Nanobody design against a Dabb family protein

The target is a Dabb family protein from Methylothermaceae: MKYWLLVSWLFFCGAAMAGDLERPGRVKHVVLIQLKNPEDLGRFMGLSKRLVKLPGVVRYSIGPTVPKEDERKEGFDVGVVVTLENRQALYDYLRHPRHQEIIEAMRPLVARIEVFDFVTH

The starting nanobody, numbered sequentially along its chain: QVQLVESGGALVQPGGSLRLSCAASGFPVSVYDMRWYRQAPGKEREWVAGMNAFLRSTSYEDSVKGRFTISRDDARNTVYLQMNSLKPEDTAVYYCNVPFLGQYWGQGTQVTVSS

The predicted pose of the binder on its target:
Amino acid sequence: MKYWLLVSWLFFCGAAMAGDLERPGRVKHVVLIQLKNPEDLGRFMGLSKRLVKLPGVVRYSIGPTVPKEDERKEGFDVGVVVTLENRQALYDYLRHPRHQEIIEAMRPLVARIEVFDFVTH
Amino acid sequence: QVQLVESGGALVQPGGSLRLSCAASGFPVSVYDMRWYRQAPGKEREWVAGMNAFLRSTSYEDSVKGRFTISRDDARNTVYLQMNSLKPEDTAVYYCNVPFLGQYWGQGTQVTVSS
């Protein structure tokens, strides 16, 4: 009789909930990039993949901007969202030697960059 | 917490030089864009100089171009504004700012260019 209570707790973890909020205290590092040459998209994304395994990265999302029929060339070409464990993890990620190395390779490809960081609640 | 502290403002004669400092804490200056603004009495706050962290590029308002230089010291976590060939119209309170980390401002440092 004392073991049946443990079984009922195990089945609570299987409930899939669409649209759940992420736990509080993570950092979203949001980056919008305009490339100097649009044909460098593949090269930029290949460099970006090398950042995924850095310490403190919870999730890494990168992709081309959703196309718009009348979008001006002043628009951004690439979106990046990096989820980090906390604010200190963000700073350690940005200062990491591997991050610096990749940024050096990316820099010549970039015309514009916008960064927006926020903490989940 | 993010904090910015400006220093180095003084009274100086026309043609003189000053170096302003912006000591930052709570974030690394090497990875965020940093800006200098100034506000003269009775005027709107105006942009003076900026540094893009990723691009390593600098930019300046036309009236200070060639006279002012923005730089940083990553080891001290500090941003500088070197001001040369100062003019009376450079008289203002100077502020540093980190716009993309909650748009934080310092308290300002007074620069007065006068005989």

All structures and binding outcomes here are computational estimates, and none has been measured.

Q: How does Y32F/F54Y fare? Binder Y32, in CDR1, rests on target Y91 and L94 and hydrogen bonds to D117. Binder F54, in CDR2, lies against target I103, M106, R107, V110 and I113.

A: It scores level with the starting design, which remains the reference. F32 gives up the hydrogen bond but reaches target L90, while Y54 keeps a backbone hydrogen bond to target R107 and loses packing against M106 and R107. Both rings survive, which may explain the tolerance, though opposing effects could cancel.

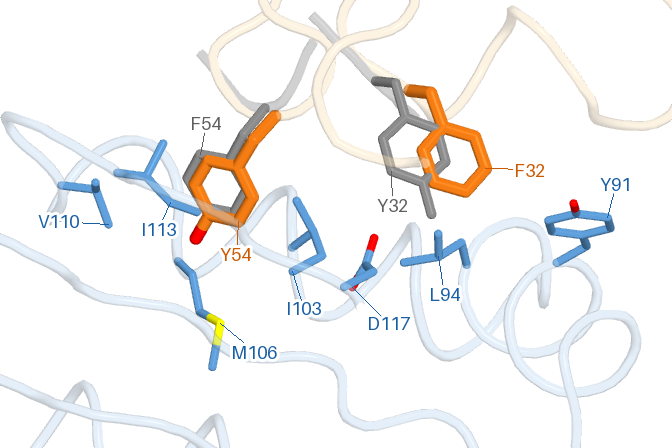
Y32F/F54Y near target Y91, L94, I103 and I113, with old side chains gray, new ones orange and target residues blue. Dashes in these pictures mark polar contacts in a single prediction; some don't hold up in repeat predictions, and the text doesn't count them.

Q: What happens with R56A? This CDR2 arginine forms a salt bridge with target E104 and leans on the similarly charged R107.

A: Predicted affinity is about the same, and the reference stands. A56 still touches target R107. Losing the salt bridge may be offset by relief from repulsion between the two arginines.

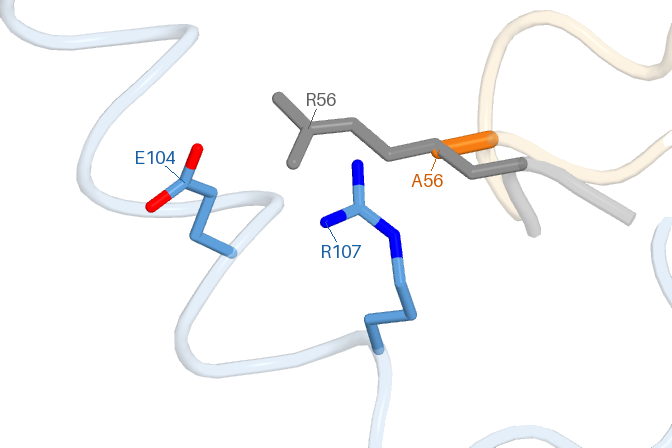
R56A beside target E104 and R107.

Q: And F54L/R56H/L101V? Binder F54 covers the hydrophobic patch around target I103, R56 pairs with target E104, and L101, in CDR3, grazes target Y91 and D117.

A: The candidate scores below the reference, with no reliably predicted binding arrangement. Losing the ring at 54 is a plausible cause, but the three changes cannot be separated.

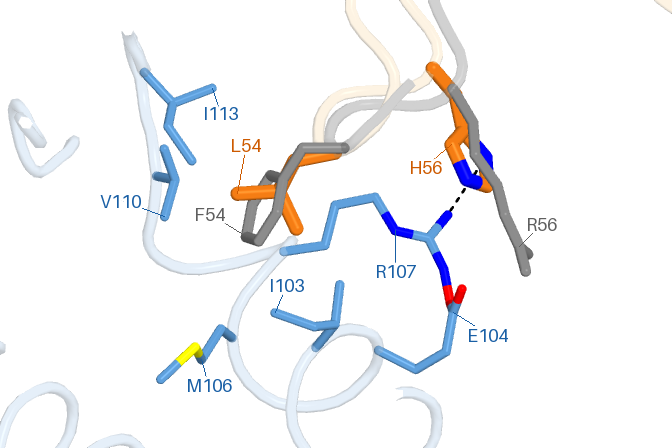
F54L and R56H with target I103, E104, R107 and I113.

Q: What does F54N do alone, replacing the ring that spans target I103, M106, V110 and I113?

A: Predicted affinity is lower, and the placement of the nanobody becomes uncertain. A small polar amide is probably a poor cover for these nonpolar side chains.

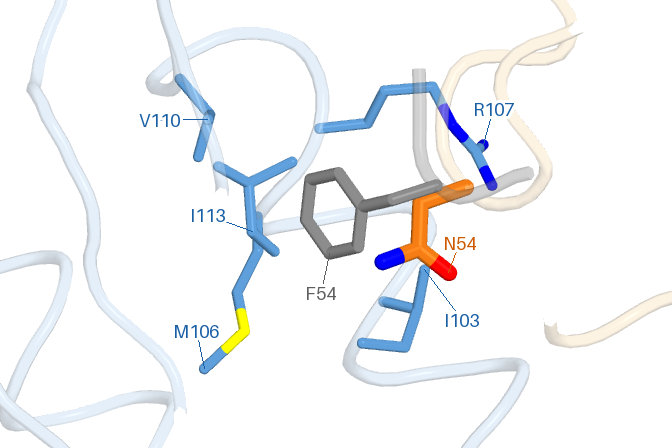
F54N, laid onto the earlier design's pose, with target I103, M106, V110 and I113.

Q: How about Y32H/L55R? Binder Y32 contacts target Y91, L94 and D117, and L55, in CDR2, sits on target V110 and I113.

A: This pair scores below the reference and yields no dependable complex. Both changes bring more polar groups to hydrophobic surfaces, and R55 would add positive charge near target R107, so either could be responsible.

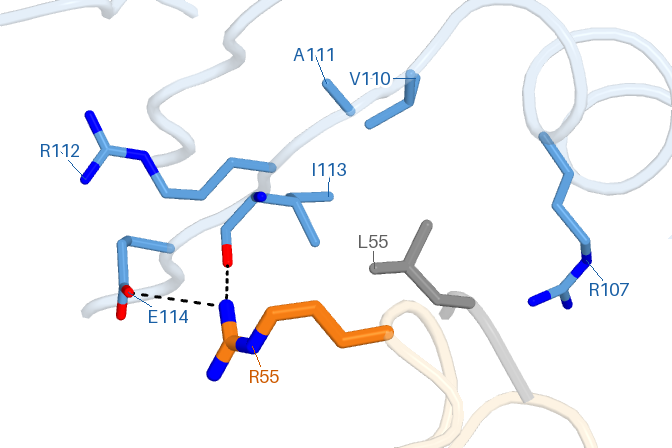
L55R near target R107, V110, R112 and I113.

Q: What comes of G26A/L55I? The backbone of binder G26, in CDR1, hydrogen bonds to target Y91, while L55 meets target V110 and I113.

A: Predicted affinity is lower, with no settled docking position. Alanine restricts a backbone that glycine leaves flexible, and isoleucine branches closer to the backbone than leucine. Either might disturb the fit.

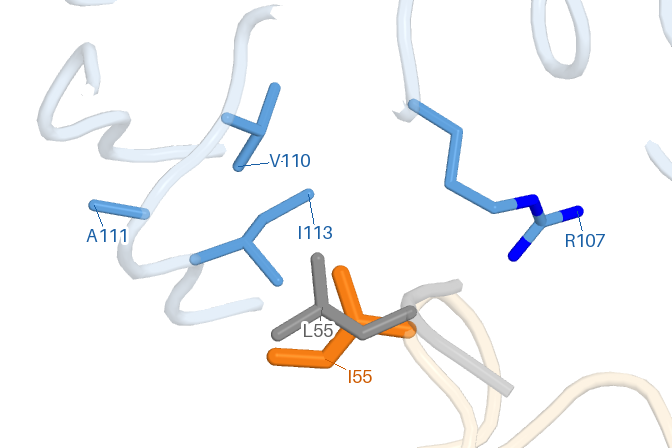
L55I beside target V110 and I113.

Q: What about P28D, at a CDR1 proline that rests against target Y91?

A: It scores above the reference and takes its place. D28 only brushes target Y91 and R95, but in CDR3, binder F100 now meets target Y91, and L101 meets target R87 and D117. An acid suits the neighborhood of R95, and removing proline may let the loops settle differently.

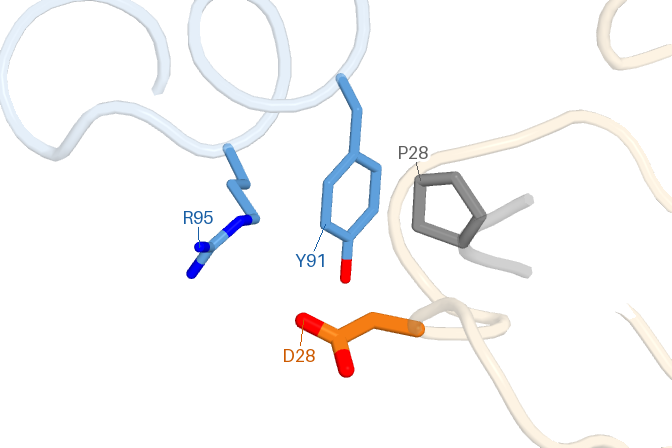
P28D near target Y91 and R95.

Q: With D28 in place, how does R56L/P99D do? Binder R56 contacts target E104 and R107, while P99, in CDR3, has no lasting contact with the target.

A: Predicted affinity is higher, and both changes join the reference. L56 lies against target R107 without like-charge repulsion. D99 stays off the target, but neighboring F100 gains a backbone hydrogen bond to target R87. Since removing the arginine was neutral earlier, leucine's extra packing or a freer CDR3 may be what helps.

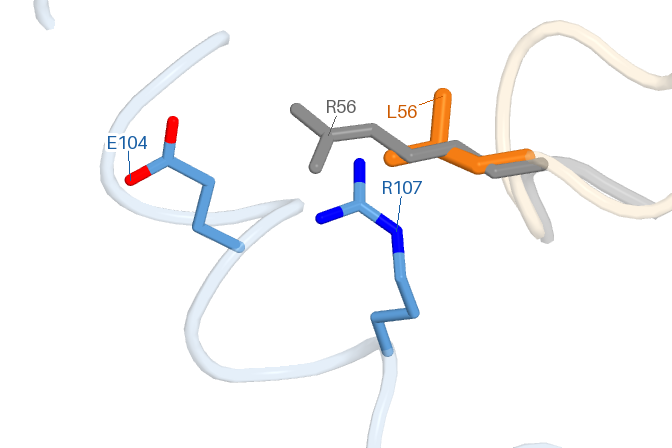
R56L beside target E104 and R107.

Q: What follows from Y32I? In the current reference, binder Y32 lies on target Y91 and L94 without its earlier bond to D117.

A: The candidate scores above the reference and replaces it. I32 itself hardly reaches target Y91, but binder V31 gains contact with that residue, F100 with target L90, and L101 with target F118. Binder F54 loses its packing on target R107. The benefit seems indirect, perhaps from neighbors reseating.

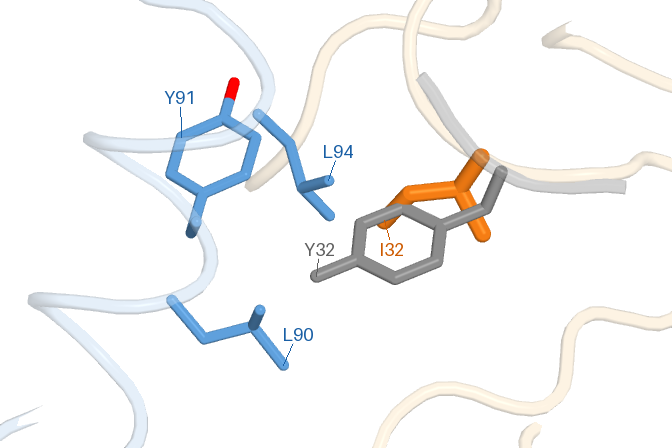
Y32I with target L90, Y91 and L94.

Q: What does F54L do by itself? The binder's ring currently touches target I103, M106, V110 and I113.

A: Predicted affinity is far lower. L54 keeps the backbone hydrogen bond to target R107 and reaches I103 and I113, but loses M106 and V110. Hydrophobic character alone appears insufficient, as this patch seems to need the breadth of a ring.

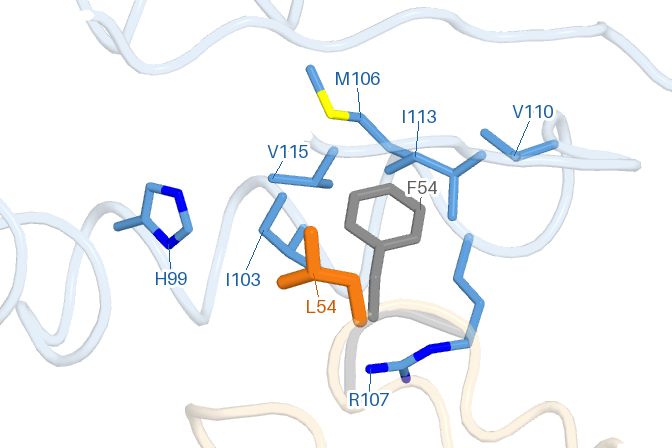
F54L among target I103, M106, V110 and I113.

Q: And L55W, where the binder's leucine rests on target V110 and I113?

A: It scores far below the reference. W55 extends to target I103 and R107, while binder F54 leaves target M106, V110 and I113 for L94 and H99. The bulky indole apparently displaces F54, costing more than its own new contacts supply.

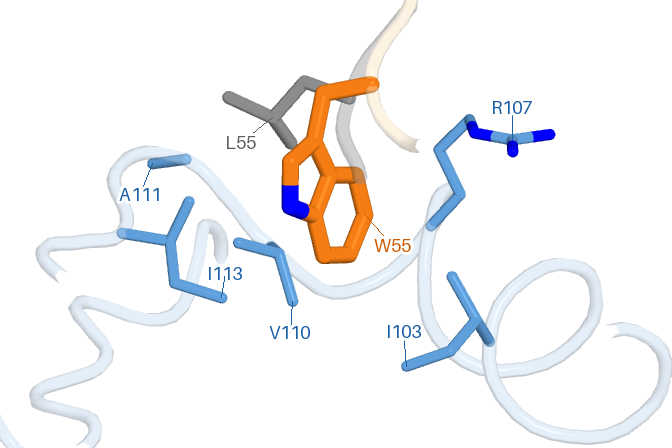
L55W with target I103, R107, V110 and I113.

Q: How does L56M/L101E turn out? Binder L56 touches target R107. L101 now nestles among target V27, R87, L90, D117 and F118, with a backbone hydrogen bond to R87.

A: Predicted affinity is far lower, and no trustworthy arrangement emerges. Glutamate is the likelier culprit, since it would put a negative charge in a largely hydrophobic site beside target D117, though it is not tested alone.

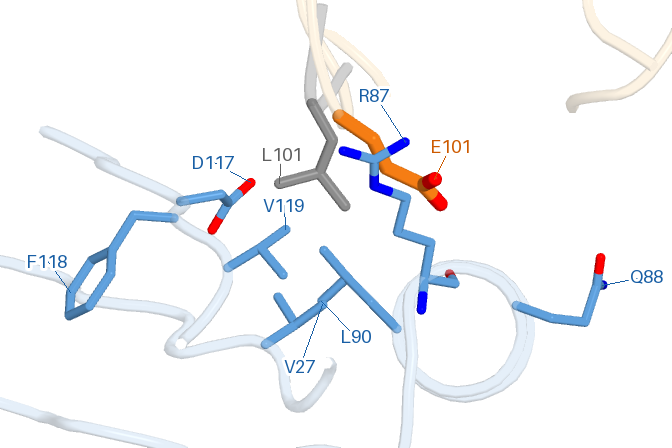
L101E near target V27, R87, L90, D117 and F118.

Q: What about I32F/N52I/L56R? Binder I32 skims target Y91, N52 in CDR2 skims target I113, and L56 lies on target R107.

A: The candidate ties with the reference, which is kept. F32 packs against target Y91 and L94, I52 stays peripheral, and R56 recovers both the salt bridge to target E104 and the repulsion from R107. Binder V31, F100 and Y104 lose packing on target Y91, L90 and R87 respectively, so gains and losses may balance.

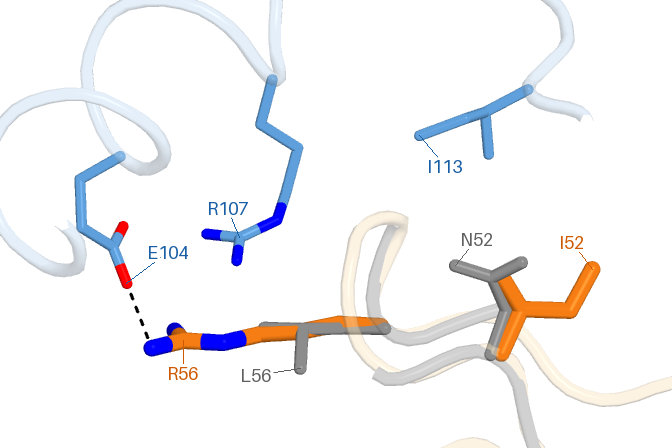
L56R and N52I with target E104, R107 and I113.

Q: What is the effect of N52W, at a binder residue that only just reaches target I113?

A: It scores below the reference. W52 finds no consistent contact with the target, although binder F100 picks up target L94. The contacts do not explain the decline.

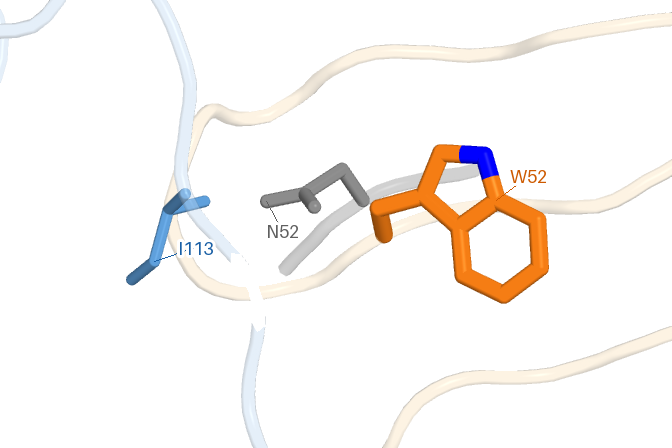
N52W near target I113.

Q: How does V31I/Y104H compare? Binder V31, in CDR1, touches target Y91, L94 and R95, and Y104, in CDR3, packs and hydrogen bonds with target R87.

A: Predicted affinity is essentially unchanged, so neither change is kept. I31 has the same partners as valine. H104 leaves the target, binder F100 loses its hold on target R87, and L101 no longer packs against target D117. These contacts may be dispensable, or the larger I31 may compensate.

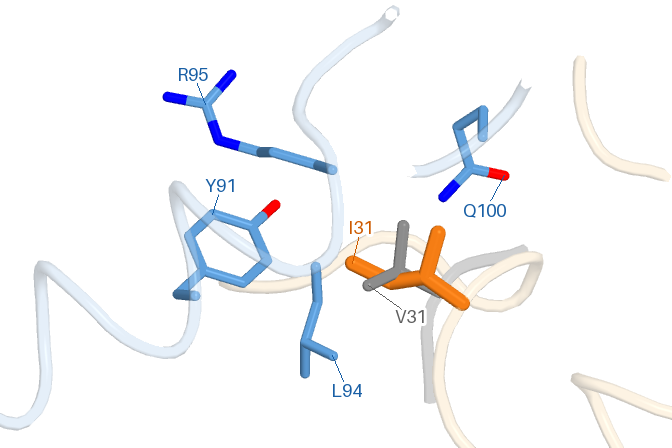
V31I with target Y91, L94 and R95.

Q: What happens with L101T, in the site formed by target V27, R87, L90, D117 and F118?

A: This change scores far below the reference. T101 touches only target R87, and binder residues 100, 101 and 104 all lose their hydrogen bonds to that arginine. Threonine is probably too short and polar for a site where leucine anchors the loop.

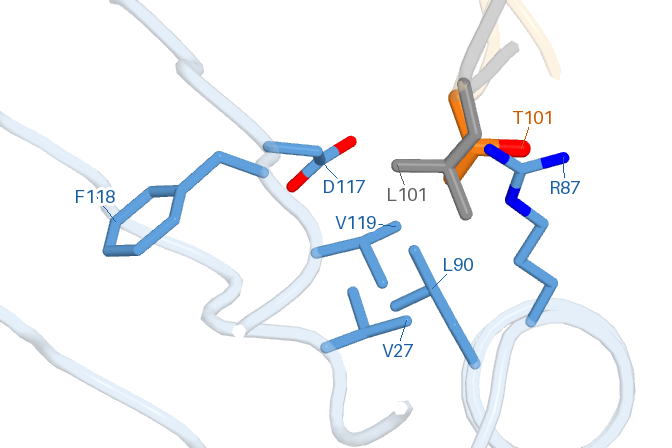
L101T with target V27, R87, L90, D117 and F118.

Q: What about I32F/S57T/D99N? Binder I32 lightly touches target Y91, while S57 in CDR2 and D99 in CDR3 make no sustained contact with the target.

A: Predicted affinity is higher, and this becomes the reference. F32 lies on target Y91 and L94, and T57 and N99 remain off the target. Binder F100 and Y104 lose packing on target L90 and R87 respectively. The ring may help, but both earlier candidates with F32 merely tied, so the other changes could contribute through loop shape or charge.

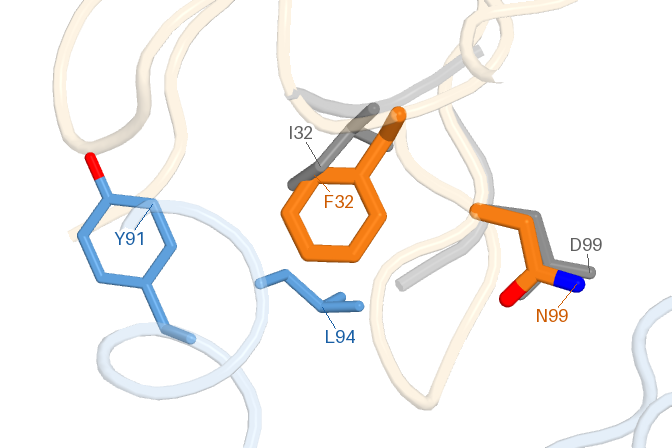
I32F and D99N with target Y91 and L94.

This last candidate is the best overall. It carries P28D/Y32F/R56L/S57T/P99N relative to the start, scores far above it, and has a confidently predicted interface.

Its sequence is: QVQLVESGGALVQPGGSLRLSCAASGFDVSVFDMRWYRQAPGKEREWVAGMNAFLLTTSYEDSVKGRFTISRDDARNTVYLQMNSLKPEDTAVYYCNVNFLGQYWGQGTQVTVSS

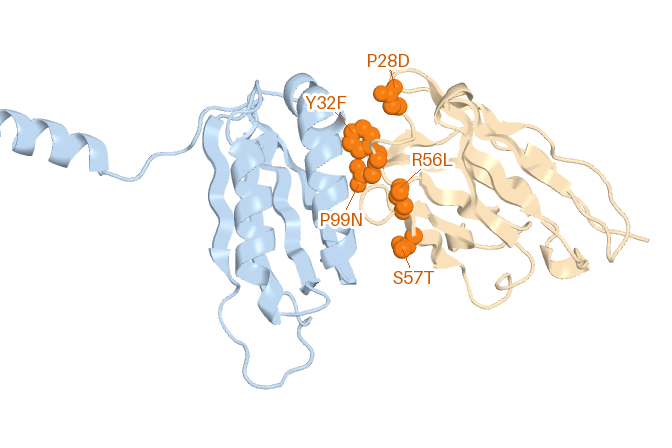
The final complex, with the target pale blue, the binder pale orange and side chains that differ from the start as orange spheres.

For this target, the predictions favor two hydrophobic anchors. One is an aromatic ring at binder 54, best supported as phenylalanine, covering target I103, M106, V110 and I113, with L55 beside it. The other is leucine at binder 101, reaching target V27, L90, F118 and V119, while the F100 backbone and Y104 hydrogen bond to target R87.

Along the target helix bearing Y91, L94 and R95, the favored CDR1 has F27, an aspartate at 28 that ends up hydrogen bonding to target Y91, and nonpolar side chains at 31 and 32, where a ring is optional. Leucine suits binder 56, and a salt bridge to target E104 appears unnecessary. The predictions disfavor smaller or more polar replacements at binder 54 and 101, and tryptophan at 52 or 55. Every candidate that replaces L55 scores lower, so leucine is the safest predicted choice there.